Q: How does a binder grip a surface where a few leucines lie among aspartates and glutamates, whose charges are costly to pull out of water? That is the problem at this site on an acyl carrier protein from Halobacteria.

The target: MSDNIGTAVDEIVSDRLQLDADAFDDETSFEEDLDAESLDIVELAEAVEATLGVHIPDDDLAELGTVGAFKEYVENHTE

The starting nanobody: DVQLQASGGGSVQAGGSLRLSCVASQNILIFRSMGWYRQVPGSQRERVALINRKSSTYAGSVEGRFTISRDNAKNSIYLQMNNLKPEDSAVYYCRALRREVYWGQGTQVTVSS

The predicted pose of the binder on its target:
């Protein structure tokens, strides 16, 4: 069972954005690299919240532009 | 199967210009993004420029001097490199992303003082 935040975020990103595991890393930008739409990012954030028990307000979400930023956010807001 | 063919490298004096081309074996609209990376011996590849359907982005060291562009009809992207500096010397690689990453073979750029 995976309880690693980094692994969980990677799995959610891979599933929601339909990417192979080796197609992205922590530096991958949702907008620049993945050409993600705003709705895709909102749905990704909702999946992260539901799976990992974290809340991501809209103002904070606007600052999470990379896969690594999501991981860092969750790590810093999970107790 | 995706293949990327990069060309246009060469030798030029500082202040000169070069234009790189990358031709894809498939319709480039299938890619989420395409871009140019460069590598000097002993270093990691570094991003130079990236283009998607909405915008282009650049490394700070090349902004204002390099321009990435796309020609969908020719299944190609380009990198116009102006005001070249010796520190721009590197092997340049074309990259495309869909579900996975594809790399072209490199093309050498050499800028002499």
């Amino acid at each position: 069972m995976s309880d690693n935040i980094g692994t969980a975020v990677d799995e959610i990103v891979s599933d929601r954005l339909q990417l192979d595991a080796d197609a992205f890393d922590d530096e991958t930008s949702f907008e620049e690299d993945l050409d993600a739409e705003s709705l895709d990012i909102v749905e990704l954030a909702e999946a992260v919240e539901a799976t990992l028990g974290v809340h991501i307000p809209d103002d904070d979400l606007a600052e999470l532009g990379t896969v690594g930023a999501f991981k860092e956010y969750v790590e810093n807001h999970t107790e | 199967d995706v293949q990327l063919q990069a060309s246009g490298g060469g030798s030029v004096q500082a202040g000169g210009s070069l234009r790189l081309s990358c031709v894809a074996s498939q319709n480039i609209l299938i890619f989420r993004s395409m871009g140019w990376y460069r590598q000097v011996p002993g270093s990691q590849r570094e991003r130079v420029a990236l283009i998607n359907r909405k915008s282009s982005t650049y490394a700070g060291s090349v902004e204002g001097r390099f321009t990435i562009s796309r020609d969908n009809a020719k299944n190609s992207i380009y990198l116009q490199m102006n005001n070249l500096k010796p520190e721009d010397s590197a092997v340049y690689y074309c990259r495309a992303l869909r579900r996975e990453v594809y790399w072209g073979q490199g093309t050498q750029v050499t800028v002499s003082s």

A: Each edit is compared with the incumbent, the best design so far. All structures and outcomes here are computed, and no binding is measured. Numbering is sequential along each chain, not by an antibody scheme.

Q: The first trial gives the binder arginine in place of Leu97 and valine in place of Arg98, in CDR3. Leu97 grazes target Ala23, Asp33 and Leu34, while Arg98 grazes target Leu19. What happens?

A: Predicted affinity falls sharply, and no reliable pose emerges. Such faint contacts do not explain the loss.

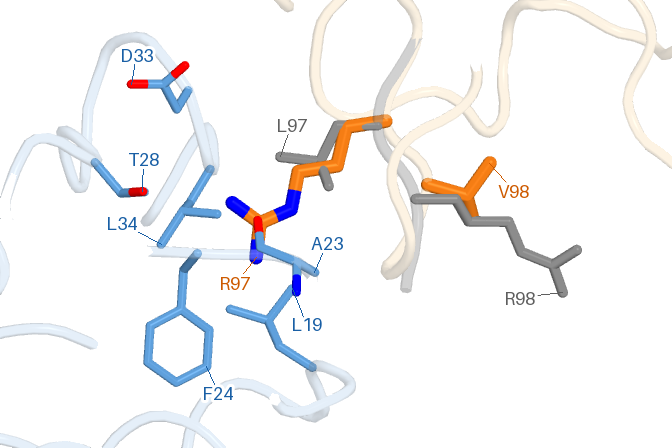
Arginine in place of Leu97 and valine in place of Arg98, overlaid on the earlier pose (old gray, new orange), with target Leu19, Ala23, Phe24, Thr28, Asp33 and Leu34 in blue. These views use one predicted model apiece and draw its polar contacts as dashes; the discussion ignores those that don't recur across predictions.

Q: What about glycine in place of both Ser33 in CDR1 and Arg95 in CDR3? Both hold target Asp33, the serine by a hydrogen bond to its backbone and the arginine by a salt bridge.

A: A large predicted loss follows, with the binding mode uncertain. Glycine can replace neither side chain and may also loosen the loops.

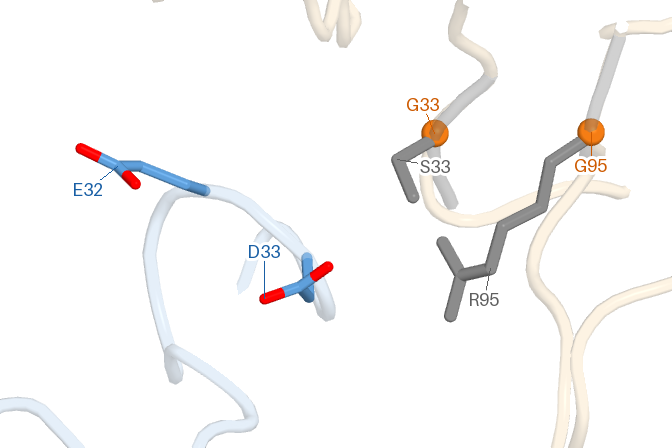
Glycine in place of Ser33 and Arg95, overlaid on the earlier pose beside target Glu32 and Asp33.

Q: And methionine in place of Leu50, with leucine in place of Arg99? Leu50, in CDR2, rests against target Glu32 and Asp33. Arg99, in CDR3, hydrogen-bonds to the backbone of target Gln18 and forms a salt bridge with Asp20.

A: Predicted affinity drops steeply, leaving no dependable pose. Leucine cannot pair with a carboxylate, though the methionine may share the blame.

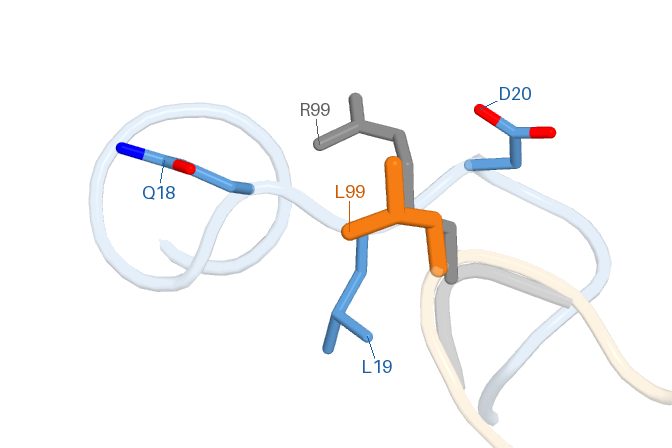
Leucine in place of Arg99, beside target Gln18, Leu19 and Asp20.

Q: Next is tyrosine in place of Arg32, with valine in place of Lys54. Arg32, in CDR1, hydrogen-bonds to the backbone of target Leu17 and Gln18 and lies against Leu19 and Leu34. Lys54, in CDR2, pairs with target Asp35 and Glu37 and bonds to the Ala36 backbone.

A: The predicted loss is large, and the binder's placement is unclear. Removing two positive charges probably weakens attraction to this acidic surface.

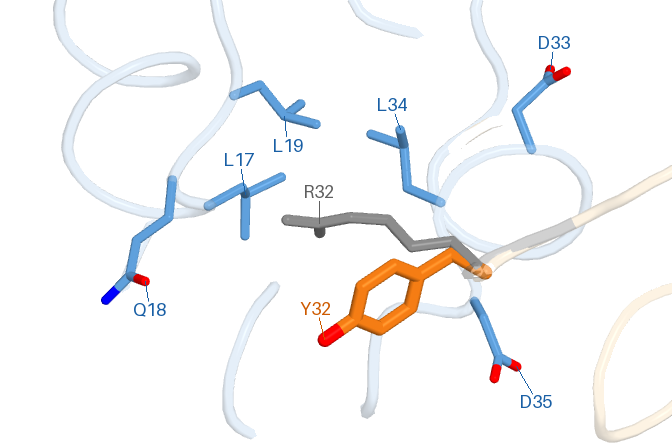
Tyrosine in place of Arg32, overlaid on the earlier pose near target Leu17, Gln18, Leu19 and Leu34.

Q: What of arginine in place of both Lys54 and Glu100? The lysine has those same partners, and Glu100, in CDR3, sits near target Asp20.

A: Predicted affinity rises, and both edits enter the incumbent. Arg54 keeps the links to target Asp35 and Ala36, though not Glu37, and Arg100 leans on target Asp20. Relief of repulsion between two carboxylates is a plausible cause, but neither edit is tested alone.

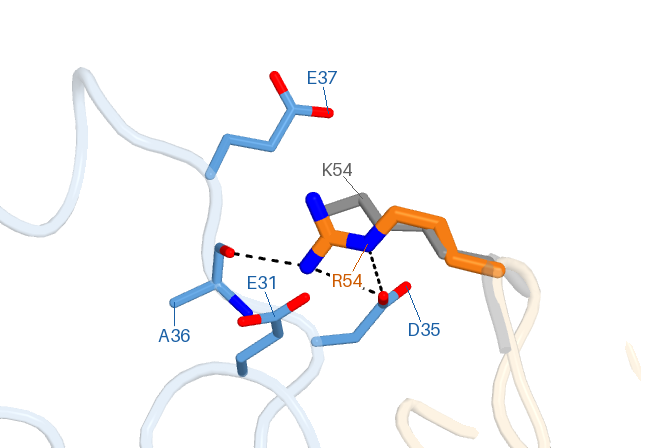
Arginine in place of Lys54, beside target Glu31, Asp35, Ala36 and Glu37.

Q: Suppose this incumbent takes tyrosine in place of Arg32, which lies on the target's leucines, and lysine in place of Arg54, a partner of target Asp35?

A: It suffers a large predicted loss and has no trustworthy pose. The starting design accommodates that lysine, so suspicion leans toward the tyrosine.

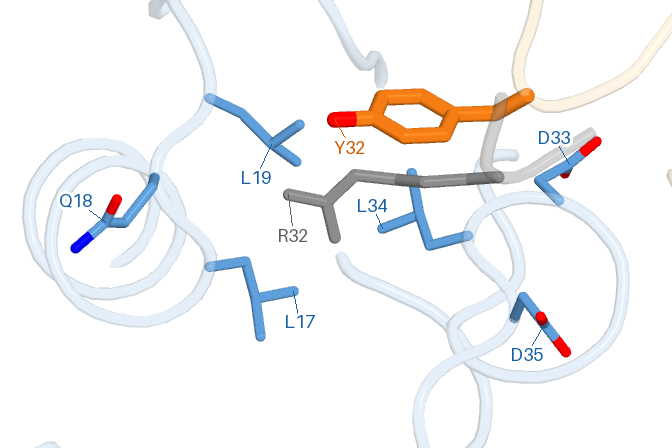
Tyrosine in place of Arg32, near target Leu17, Gln18, Leu19 and Leu34.

Q: How about tyrosine in place of Leu50 and threonine in place of Arg99? The leucine touches target Glu32 and Asp33, and the arginine now spans target Gln18, Leu19 and Asp20.

A: Predicted affinity falls a long way, and the contacts cannot be read reliably. The ring may crowd its neighbors, while threonine lacks arginine's reach and charge.

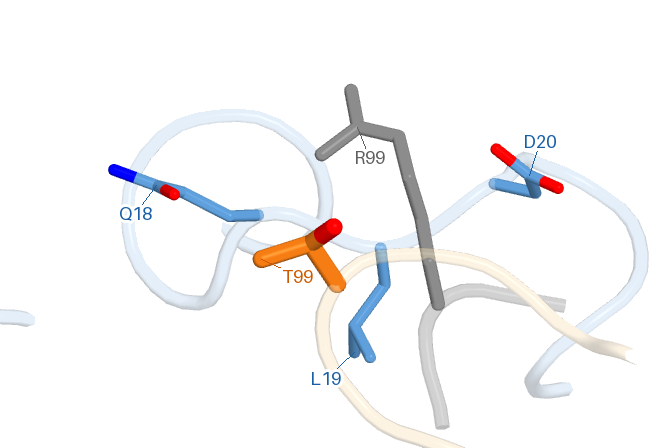
Threonine in place of Arg99, beside target Gln18, Leu19 and Asp20.

Q: And alanine in place of Ser33, with tyrosine in place of Arg53? The serine bonds to the target's Asp33 backbone, and Arg53, in CDR2, forms a salt bridge with target Asp35.

A: The result is a large predicted loss with no settled pose. The missing hydroxyl, the missing charge or both could be responsible.

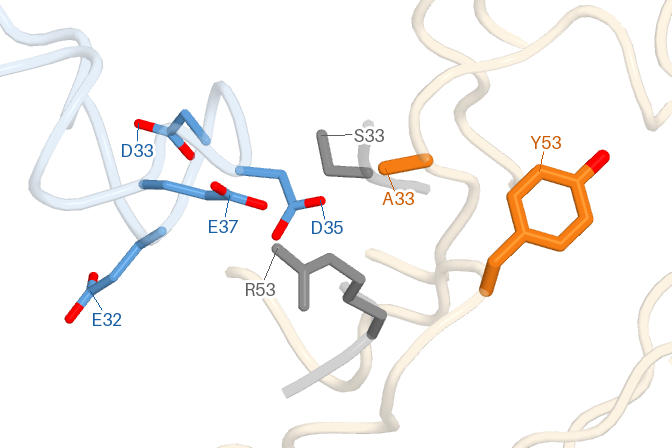
Alanine in place of Ser33 and tyrosine in place of Arg53, near target Glu32, Asp33, Asp35 and Glu37.

Q: What follows from leucine in place of Arg53 and isoleucine in place of Arg54? Both arginines pair with target Asp35.

A: Predicted affinity falls heavily, and no convincing complex appears. Hydrocarbon side chains would offer that carboxylate nothing in exchange for its water.

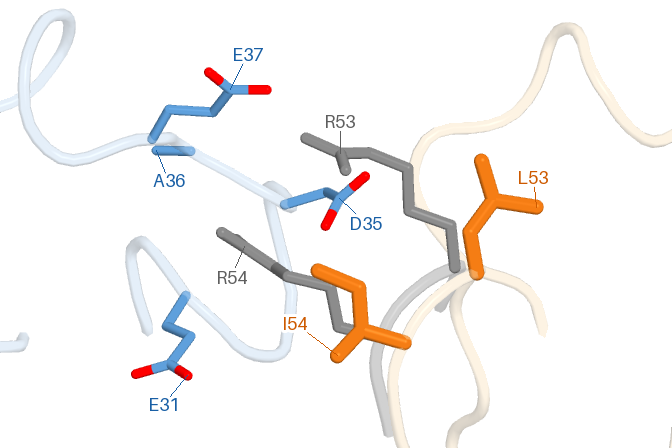
Leucine in place of Arg53 and isoleucine in place of Arg54, overlaid on the earlier pose near target Asp35, Ala36 and Glu37.

Q: Consider asparagine in place of Leu50, which meets target Glu32 and Asp33, and tyrosine in place of Arg99, which covers target Gln18 through Asp20.

A: That is a predicted loss, though a more moderate one. Asn50 trades packing for a hydrogen bond to the target's Glu32 backbone. Tyr99 still touches target Gln18 and keeps a backbone-to-backbone bond with Asp20, but loses the salt bridge and the Gln18 hydrogen bond. The new bond apparently cannot make up the difference.

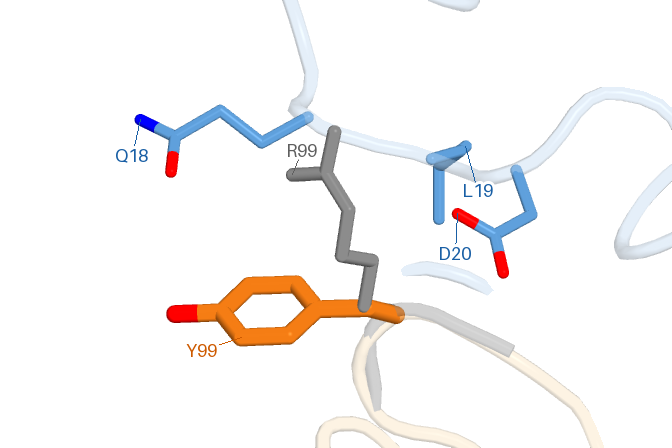
Tyrosine in place of Arg99, beside target Gln18, Leu19 and Asp20.

Q: What about lysine in place of both Ser33, which sits against target Asp33, and Arg99, which pairs with target Asp20?

A: Despite the added positive charge, predicted affinity falls sharply and the pose is doubtful. Lysine may be too long for the serine's space, or a poor substitute for arginine's flat hydrogen-bonding group.

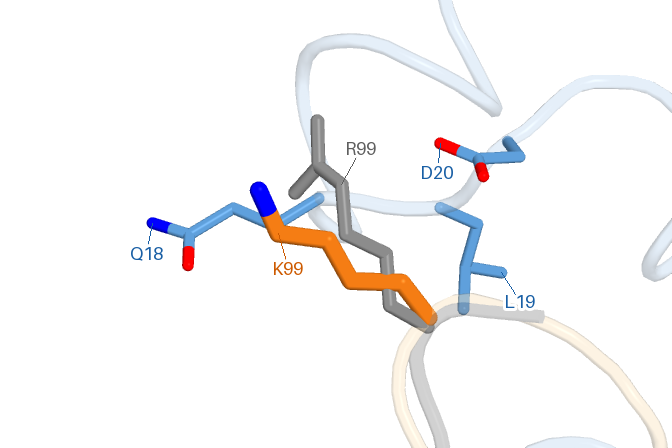
Lysine in place of Arg99, beside target Gln18, Leu19 and Asp20.

Q: And serine in place of Ile30, with leucine in place of Val101? Ile30, in CDR1, has no lasting target contact, while Val101, in CDR3, touches target Ala23.

A: This brings a predicted gain, and the incumbent takes both edits. Ser30 still has no regular partner, Leu101 stays on target Ala23, and binder Leu97 now settles against target Leu34. Snugger CDR3 packing may be the reason, although the serine could help indirectly.

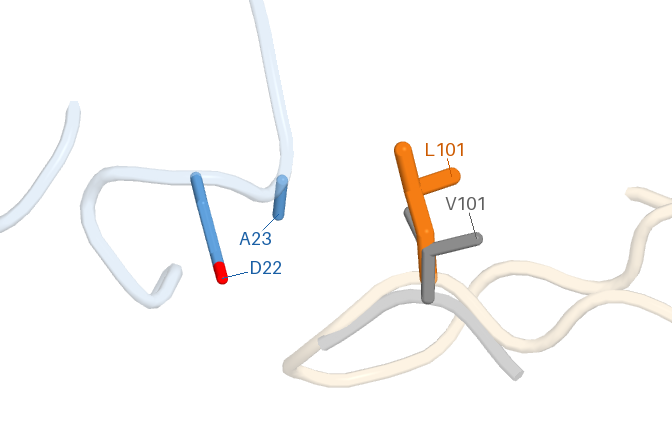
Leucine in place of Val101, beside target Asp22 and Ala23.

Q: Then comes tyrosine in place of Arg32, with serine in place of Leu101. The arginine bonds to the backbone of target Leu17 and Gln18, and the leucine covers target Ala23.

A: The predicted loss is large, with no credible pose. Tyrosine probably cannot reproduce both bonds, and serine offers little nonpolar surface.

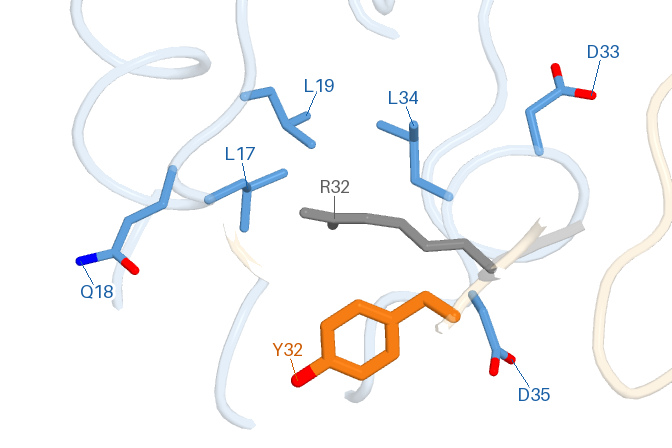
Tyrosine in place of Arg32, near target Leu17, Gln18, Leu19 and Leu34.

Q: How does lysine in place of Arg54 fare with leucine in place of Arg99? The first arginine holds target Asp35 and Ala36, the second target Gln18 through Asp20.

A: Predicted affinity falls steeply. Lys54 preserves both links. Leu99 still touches target Gln18 and keeps the backbone bond with Asp20, but loses the salt bridge, the Gln18 hydrogen bond and some packing. That suggests position 99, without isolating it.

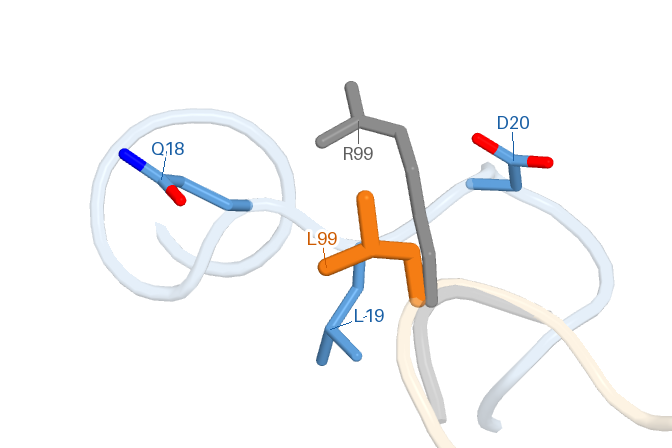
Leucine in place of Arg99, beside target Gln18, Leu19 and Asp20.

Q: What of proline in place of Asn52 and alanine in place of Leu97? Asn52, in CDR2, hydrogen-bonds to the backbone of target Glu31 and Glu32, and Leu97 rests on target Leu34.

A: A large predicted loss results, and the pose is unresolved. Proline donates no hydrogen bonds and may bend the loop, while alanine probably falls short of the target leucine.

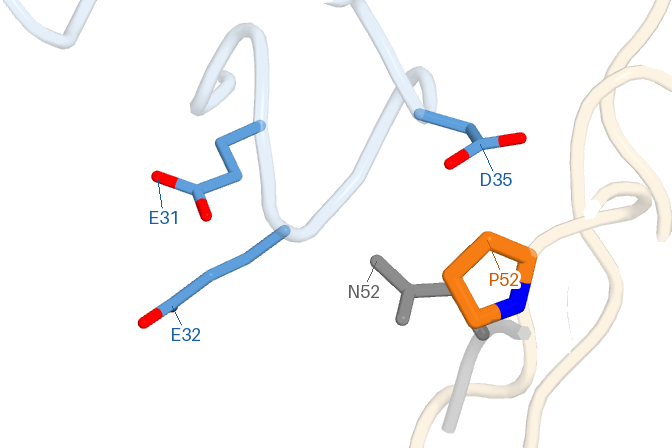
Proline in place of Asn52, beside target Glu31, Glu32 and Asp35.

Q: And tyrosine in place of Arg32, with valine in place of Thr57? The arginine bonds to target Leu17 and Gln18, and Thr57, in CDR2, touches target Glu32.

A: Predicted affinity falls far. Val57 keeps its contact, and Tyr32 keeps the Leu17 bond and the packing on target Leu19 and Leu34, but not the Gln18 bond. Binder Leu97 gains contact with target Asp33, while binder Arg99 lets go of target Gln18 and Leu19. A disturbed grip on that loop is the likely cause, though tyrosine is never tested alone.

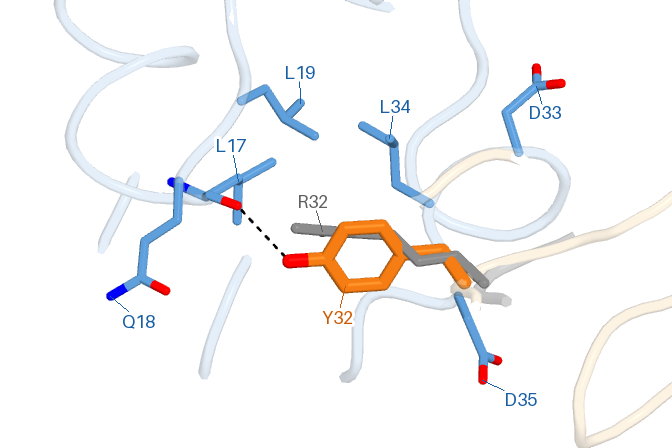
Tyrosine in place of Arg32, near target Leu17, Gln18, Leu19 and Leu34.

Q: Which design is best overall?

A: It has serine in place of Ile30, arginine in place of Lys54 and Glu100, and leucine in place of Val101, for a large predicted gain over the start and a confidently modelled interface.

Its sequence: DVQLQASGGGSVQAGGSLRLSCVASQNILSFRSMGWYRQVPGSQRERVALINRRSSTYAGSVEGRFTISRDNAKNSIYLQMNNLKPEDSAVYYCRALRRRLYWGQGTQVTVSS

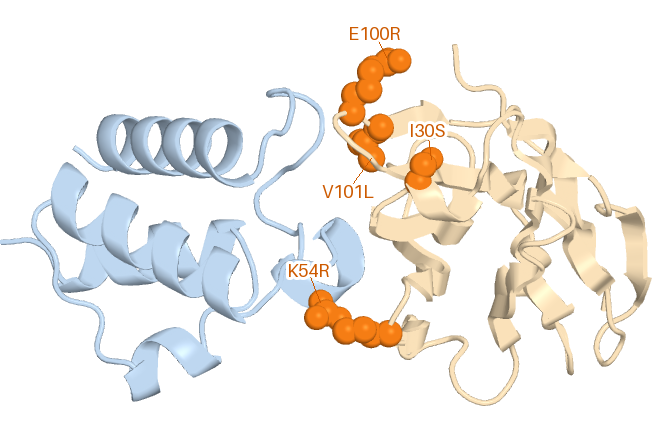
The final complex, with the target pale blue, the binder pale orange and side chains that differ from the start as orange spheres.

Q: So what does this target want from a binder?

A: The predictions favor arginines facing its carboxylates: binder Arg47 and Arg95 at target Asp33, binder Arg53 and Arg54 at target Asp35, and binder Arg99 and Arg100 at target Asp20. They also favor hydrogen-bond donors to the target's backbone, supplied by Arg32, Ser33, Asn52, Arg54 and Arg99. Leucines provide packing, with binder Leu50 on target Glu32 and Asp33, Leu97 on target Leu34, and Leu101 on target Ala23.

Because the edits come in pairs, advice on single positions is inference. The predictions argue against tyrosine at binder position 32, an acid at 100, uncharged residues at 53 and 54, and replacing Ser33 or Arg99. Positive charge alone appears insufficient, since each side chain also needs the length and hydrogen-bonding shape to meet its partner.